User: The target is YfeC, an uncharacterized protein from Escherichia coli O6:H1: MTPDELARLTGYSRQTINKWVRKEGWTTSPKPGVQGGKARLVHVNEQVREYIRNAERPEGQGEAPALSGDAPLEVLLVTLAKEMTPVEQKQFTSLLLREGIIGLLQRLGIRDSK

The starting design is a 94-residue minibinder: SREEREFVRALKLRNAARRMARDLARSGRPSPDDIAYALIIYLDAMLVFRTGNLRYAREALRRFEEIYRRPTASPLLRRYVREMIDILRELLAL

A model of the two together, with the target as the first chain:
């Protein structure tokens, strides 16, 4: 996968991907048919996948919030996903599916019970 | 490789969930049901992406198919849910 393709998929800049290739020592190989090895393929191995799974998005102006960076629902959801364990997330989403937002607010004491 | 293909599918799932959240926020009028569905879908997609765990992907597929059939799901939400169901089926080789 080229750095440009990886950048498009992840929402990070090409410059950021190339920086990570250097600093984290990601494995690359020459792209077939390109002279001089100037075009590189990034090997998307376990190191790379785990790094990207855990990467922070400090810019806030990434692809997902690219239009304004003012997407409060998405910002909230990213924060919730980081603060909950996998078990907690499963329990929370199961509650929402079963009871909806109204049921959740009632359980929290924010909305009156029926 | 298989692992790379699974990773790319999980990224596409995460990207679709982000677009859904953005578009619902910008529609200005998501119903309470759509908000609940969006929360479920987003968090399930992130769990699949961040863990790479196909058990979570199977669970997400079942829940997304249930949400898709809910009469209270808006057309906008259904469009994103359909896209993500297709991604999950590819991820699971179904």

What site does it occupy?

Model: A mostly helical surface. The binder's first helix lies against target Leu9, Thr10, Val44 and Glu74, while its second and third cover a largely hydrophobic patch running from target Leu77 to Ile101. All structures and outcomes here are computed predictions, untested by experiment.

User: What happens with R26W, I40H and E66V?

Model: Binder Ile40, in helix 2, rests against target Thr93, Leu96 and Leu97; binder Glu66 touches Leu97, and Arg26 has no stable partner. This candidate is expected to reduce affinity. The binder sits differently, and none of the new residues keeps steady contact. Histidine may be too polar for that patch, though its effect is not isolated.

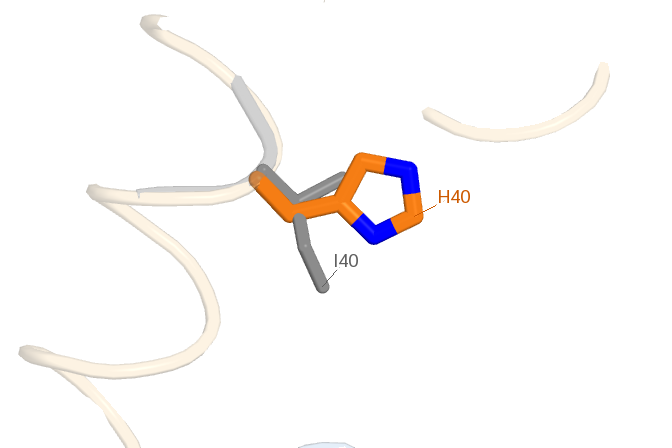
I40H, with the old binder overlaid on the new pose: old side chain gray, new orange, and no target residue (otherwise blue) near enough to draw. The close-ups each come from a single predicted structure, whose polar contacts are dashed; some don't hold up in repeat predictions, and the text doesn't count them.

User: And E4W, R22V and R63T?

Model: Binder Glu4 touches target Val44, binder Arg22 has no steady contact, and Arg63 in helix 3 hydrogen-bonds to target Thr93 and Ser94. The modelled interface deteriorates. No reliable pose emerges, so blaming lost hydrogen bonds or tryptophan's bulk is speculative.

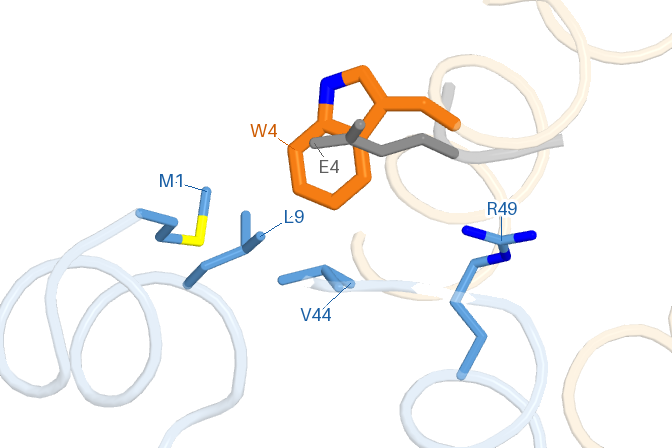
E4W beside target Met1, Leu9, Val44 and Arg49.

User: What about Y42F with F49Y?

Model: In binder helix 2, Tyr42 lies on target Leu77 and Val78, and Phe49 meets target Arg53 through packing and a backbone hydrogen bond. Predicted binding is essentially unchanged, so the start remains the baseline. Both new residues keep those contacts, probably because the rings are preserved.

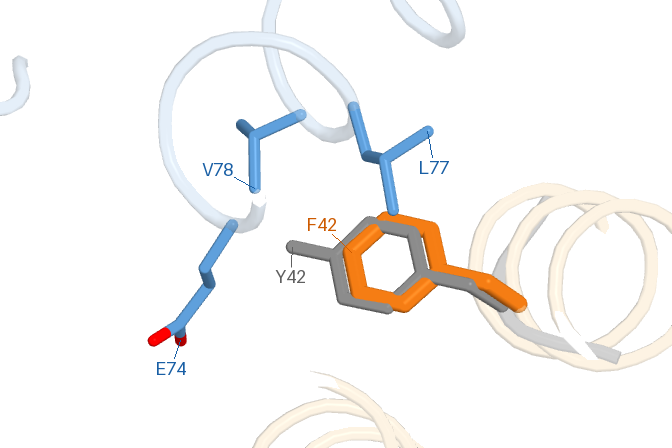
Y42F with target Glu74, Leu77 and Val78.

User: How do L39I, I40T and A73V fare?

Model: Binder Leu39 touches target Leu77 and Leu96, next to Ile40 on its patch; Ala73, in a binder loop, has no regular partner. Expected affinity stays about level, and nothing is kept. The pose shifts, leaving Ile39 on target Leu77 and Thr40 on target Ile101. A new salt bridge from binder Arg26 to target Asp70 may offset the lost packing.

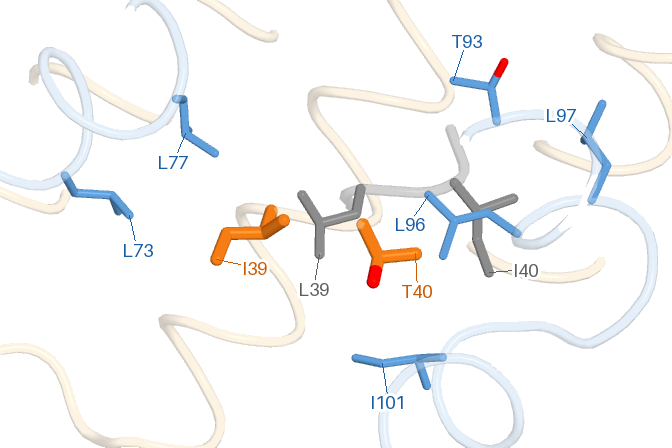
L39I and I40T among target Leu77, Thr93, Leu96, Leu97 and Ile101.

User: And K12I, L39I and I40V?

Model: Binder Lys12 only grazes target Leu9, while binder Leu39 and Ile40 share target Leu96. This candidate is predicted to boost binding and becomes the baseline. All three positions keep their partners. Valine resembles threonine in shape but is nonpolar, which may suit the target's leucines, although the contacts do not explain the gain.

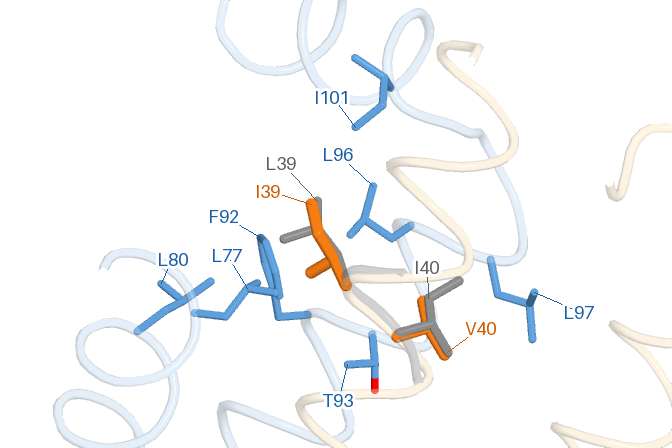
L39I and I40V among target Leu77, Thr93, Leu96 and Leu97.

User: What do Y42F and L47Q do?

Model: Binder Tyr42 covers target Leu77 and Val78, and Leu47, further along helix 2, touches target Pro86. The modelled interface improves, and both substitutions carry forward. Those contacts persist, while binder Ala21 reaches target Leu73 and binder Arg50 hydrogen-bonds to target Gln89. A ring without a hydroxyl may suit this nonpolar spot, though Y42F brings no net gain alongside F49Y.

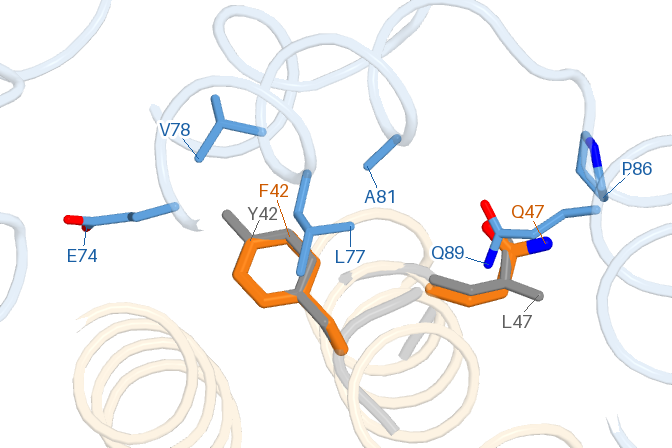
Y42F and L47Q with target Leu77, Val78, Pro86 and Gln89.

User: What about E6A with F42Y?

Model: Binder Glu6 has no lasting contact, and Phe42 sits on target Leu77 and Val78. The pair is expected to reduce affinity. Tyrosine keeps the same partners, but the salt bridge from binder Arg14 to target Glu56 disappears. This fits a preference for phenylalanine, although E6A may contribute.

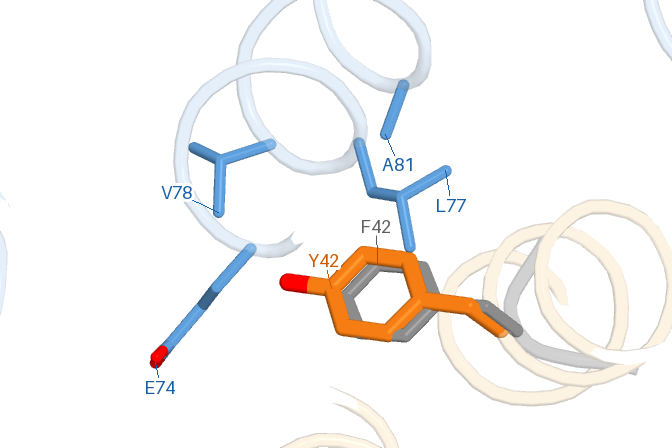
F42Y near target Glu74, Leu77, Val78 and Ala81.

User: And Q47L with Y80D?

Model: Binder Gln47 touches target Pro86; Tyr80, in binder helix 4, makes no steady target contact. These substitutions are predicted to diminish binding. Leu47 still meets Pro86, and Asp80 finds no partner. Aspartate is a poor helix former and might unsettle the binder itself.

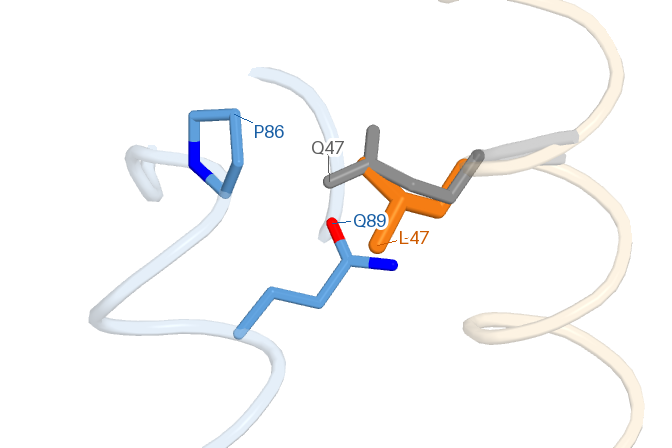
Q47L beside target Pro86 and Gln89.

User: Suppose Q47L comes with R63H instead?

Model: In the baseline, Gln47 lies on target Pro86 and Arg63 hydrogen-bonds to target Thr93. The modelled interface is about as good, so the baseline stands. Leu47 retains Pro86, and His63 trades the hydrogen bond for packing against target Leu97. That points toward Y80D as the previous candidate's problem.

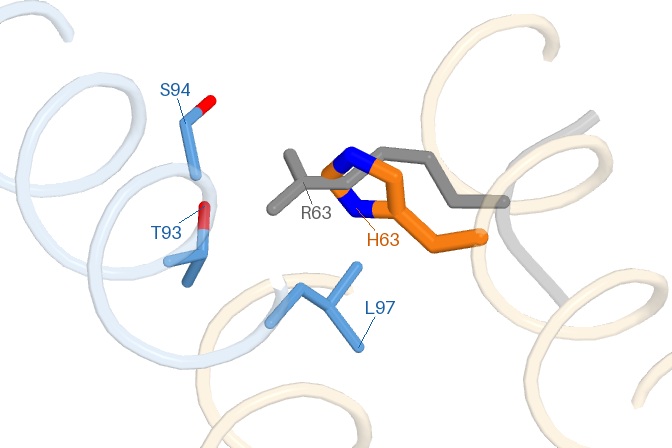
R63H with target Thr93, Ser94 and Leu97.

User: What follows from E6A, A21L and R63H?

Model: Ala21, in binder helix 1, touches target Leu73 and Glu74; binder Glu6 is unengaged, and Arg63 bonds to target Thr93. Predicted affinity hardly moves, and none is adopted. Leu21 contacts target Glu74 and Leu77, and His63 again meets Leu97. New packing may balance the loss of binder Arg14's salt bridge.

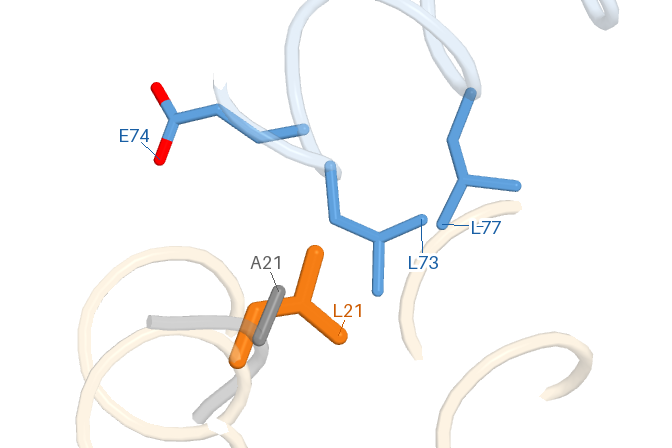
A21L near target Leu73, Glu74 and Leu77.

User: How about A21I and R22V?

Model: Binder Ala21 contacts target Leu73 and Glu74, while binder Arg22 now touches target Ala71 and forms a salt bridge with Glu74. Here the modelled interface deteriorates. Ile21 reaches target Leu73 and Leu77, but Val22 holds no contact. Losing the charge pair is a plausible cause, and two beta-branched residues may also weaken the helix.

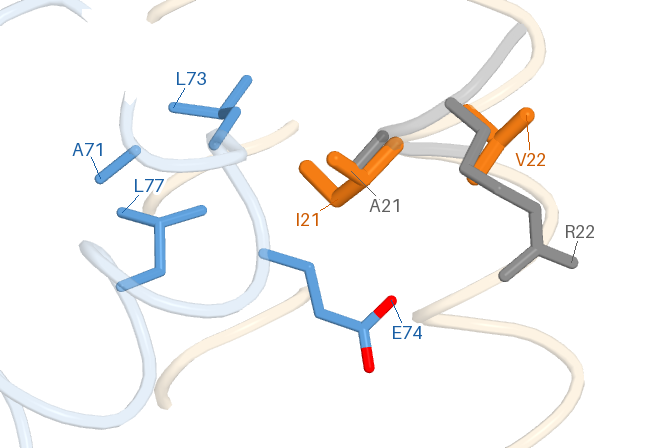
A21I and R22V with target Ala71, Leu73, Glu74 and Leu77.

User: And R50G with R63H?

Model: Arg50, in binder helix 2, hydrogen-bonds to target Gln89 and the backbones of Glu56, Ala81 and Met84; binder Arg63 bonds to target Thr93. The candidate is predicted to diminish binding slightly. Gly50 keeps only a backbone hydrogen bond to target Arg57, and His63 moves to Leu97. Since R63H appears in neutral candidates, glycine is the likelier cause.

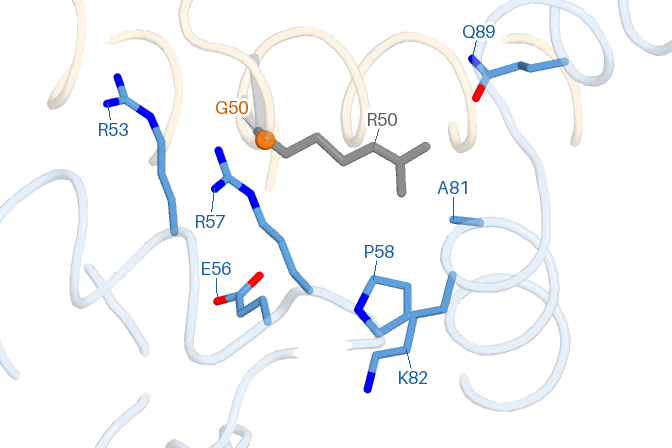
R50G among target Glu56, Arg57, Pro58, Ala81 and Gln89.

User: What about A21L with Q47L?

Model: Binder Ala21 sits against target Leu73 and Glu74, and binder Gln47 against target Pro86. Together the substitutions are expected to enhance affinity slightly, giving a new baseline. Leu21 touches target Glu74 and Leu77, and Leu47 spans target Pro86 and Gln89. Added nonpolar surface may help, but both also appear in neutral candidates, so neither earns sole credit.

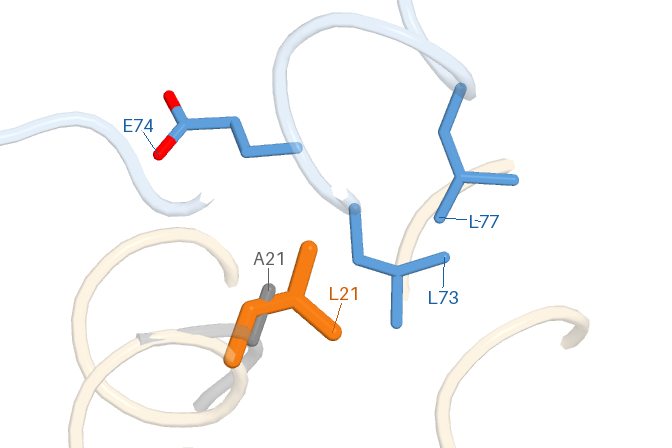
A21L beside target Leu73, Glu74 and Leu77.

User: And E4M with V8M?

Model: Early in binder helix 1, Glu4 touches target Val44 and Val8 touches target Leu9. The modelled interface deteriorates a little. Both methionines keep those partners, but binder Phe7 loses Val44, and binder Phe49 loses its backbone bond to target Arg53. The new side chains may subtly alter how the binder sits.

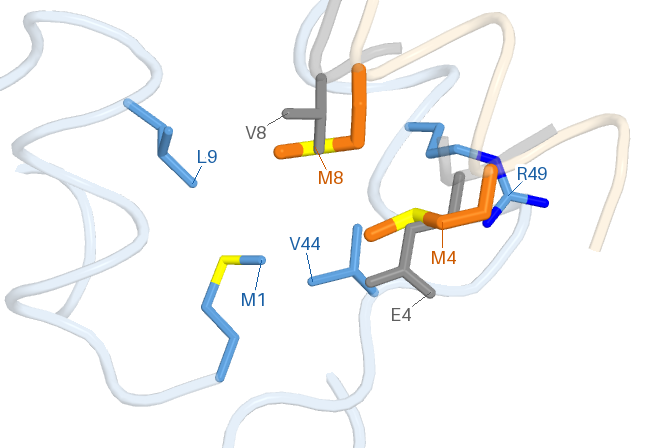
E4M and V8M with target Met1, Leu9, Val44 and Arg49.

User: Which design is best overall?

Model: The one carrying K12I, A21L, L39I, I40V and Y42F, with position 47 back at leucine. Its predicted binding is far better than the start's, with moderate confidence in the interface. Its sequence is: SREEREFVRALILRNAARRMLRDLARSGRPSPDDIAYAIVIFLDAMLVFRTGNLRYAREALRRFEEIYRRPTASPLLRRYVREMIDILRELLAL

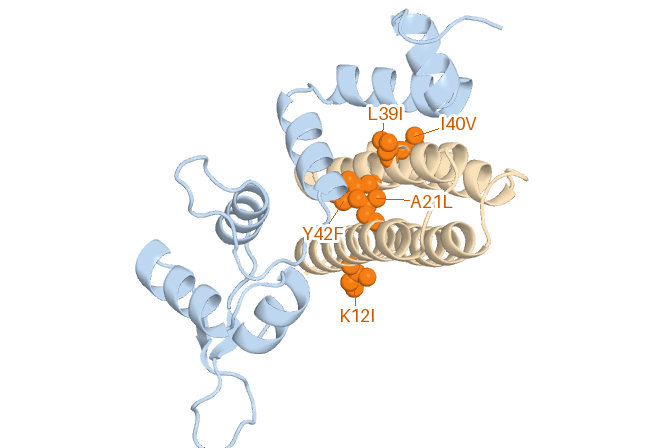
The final complex, target pale blue and binder pale orange, with side chains that differ from the start as orange spheres.

User: What does this target want from a binder?

Model: The predictions favor a nonpolar face on binder helix 2. Ile39 and Val40 cover the patch formed by target Leu77, Leu96 and Leu97, Phe42 lies over target Leu77 and Val78, and Leu43 rests on target Ala81 and Phe92. Position 47 accepts leucine or glutamine against target Pro86. On helix 1, Phe7 meets target Val44 and Ile52, and Leu21 reaches target Leu77.

Around this core they favor binder arginines: Arg14 paired with target Glu56, and Arg18 and Arg22 with target Glu74. Binder Arg63 bonds to target Thr93, though histidine seems tolerated there.

They lean against histidine at binder position 40, valine at 22, glycine at 50, aspartate at 80, and large hydrophobic replacements at 4 and 8. Every candidate combines substitutions, so each single-position preference remains an inference.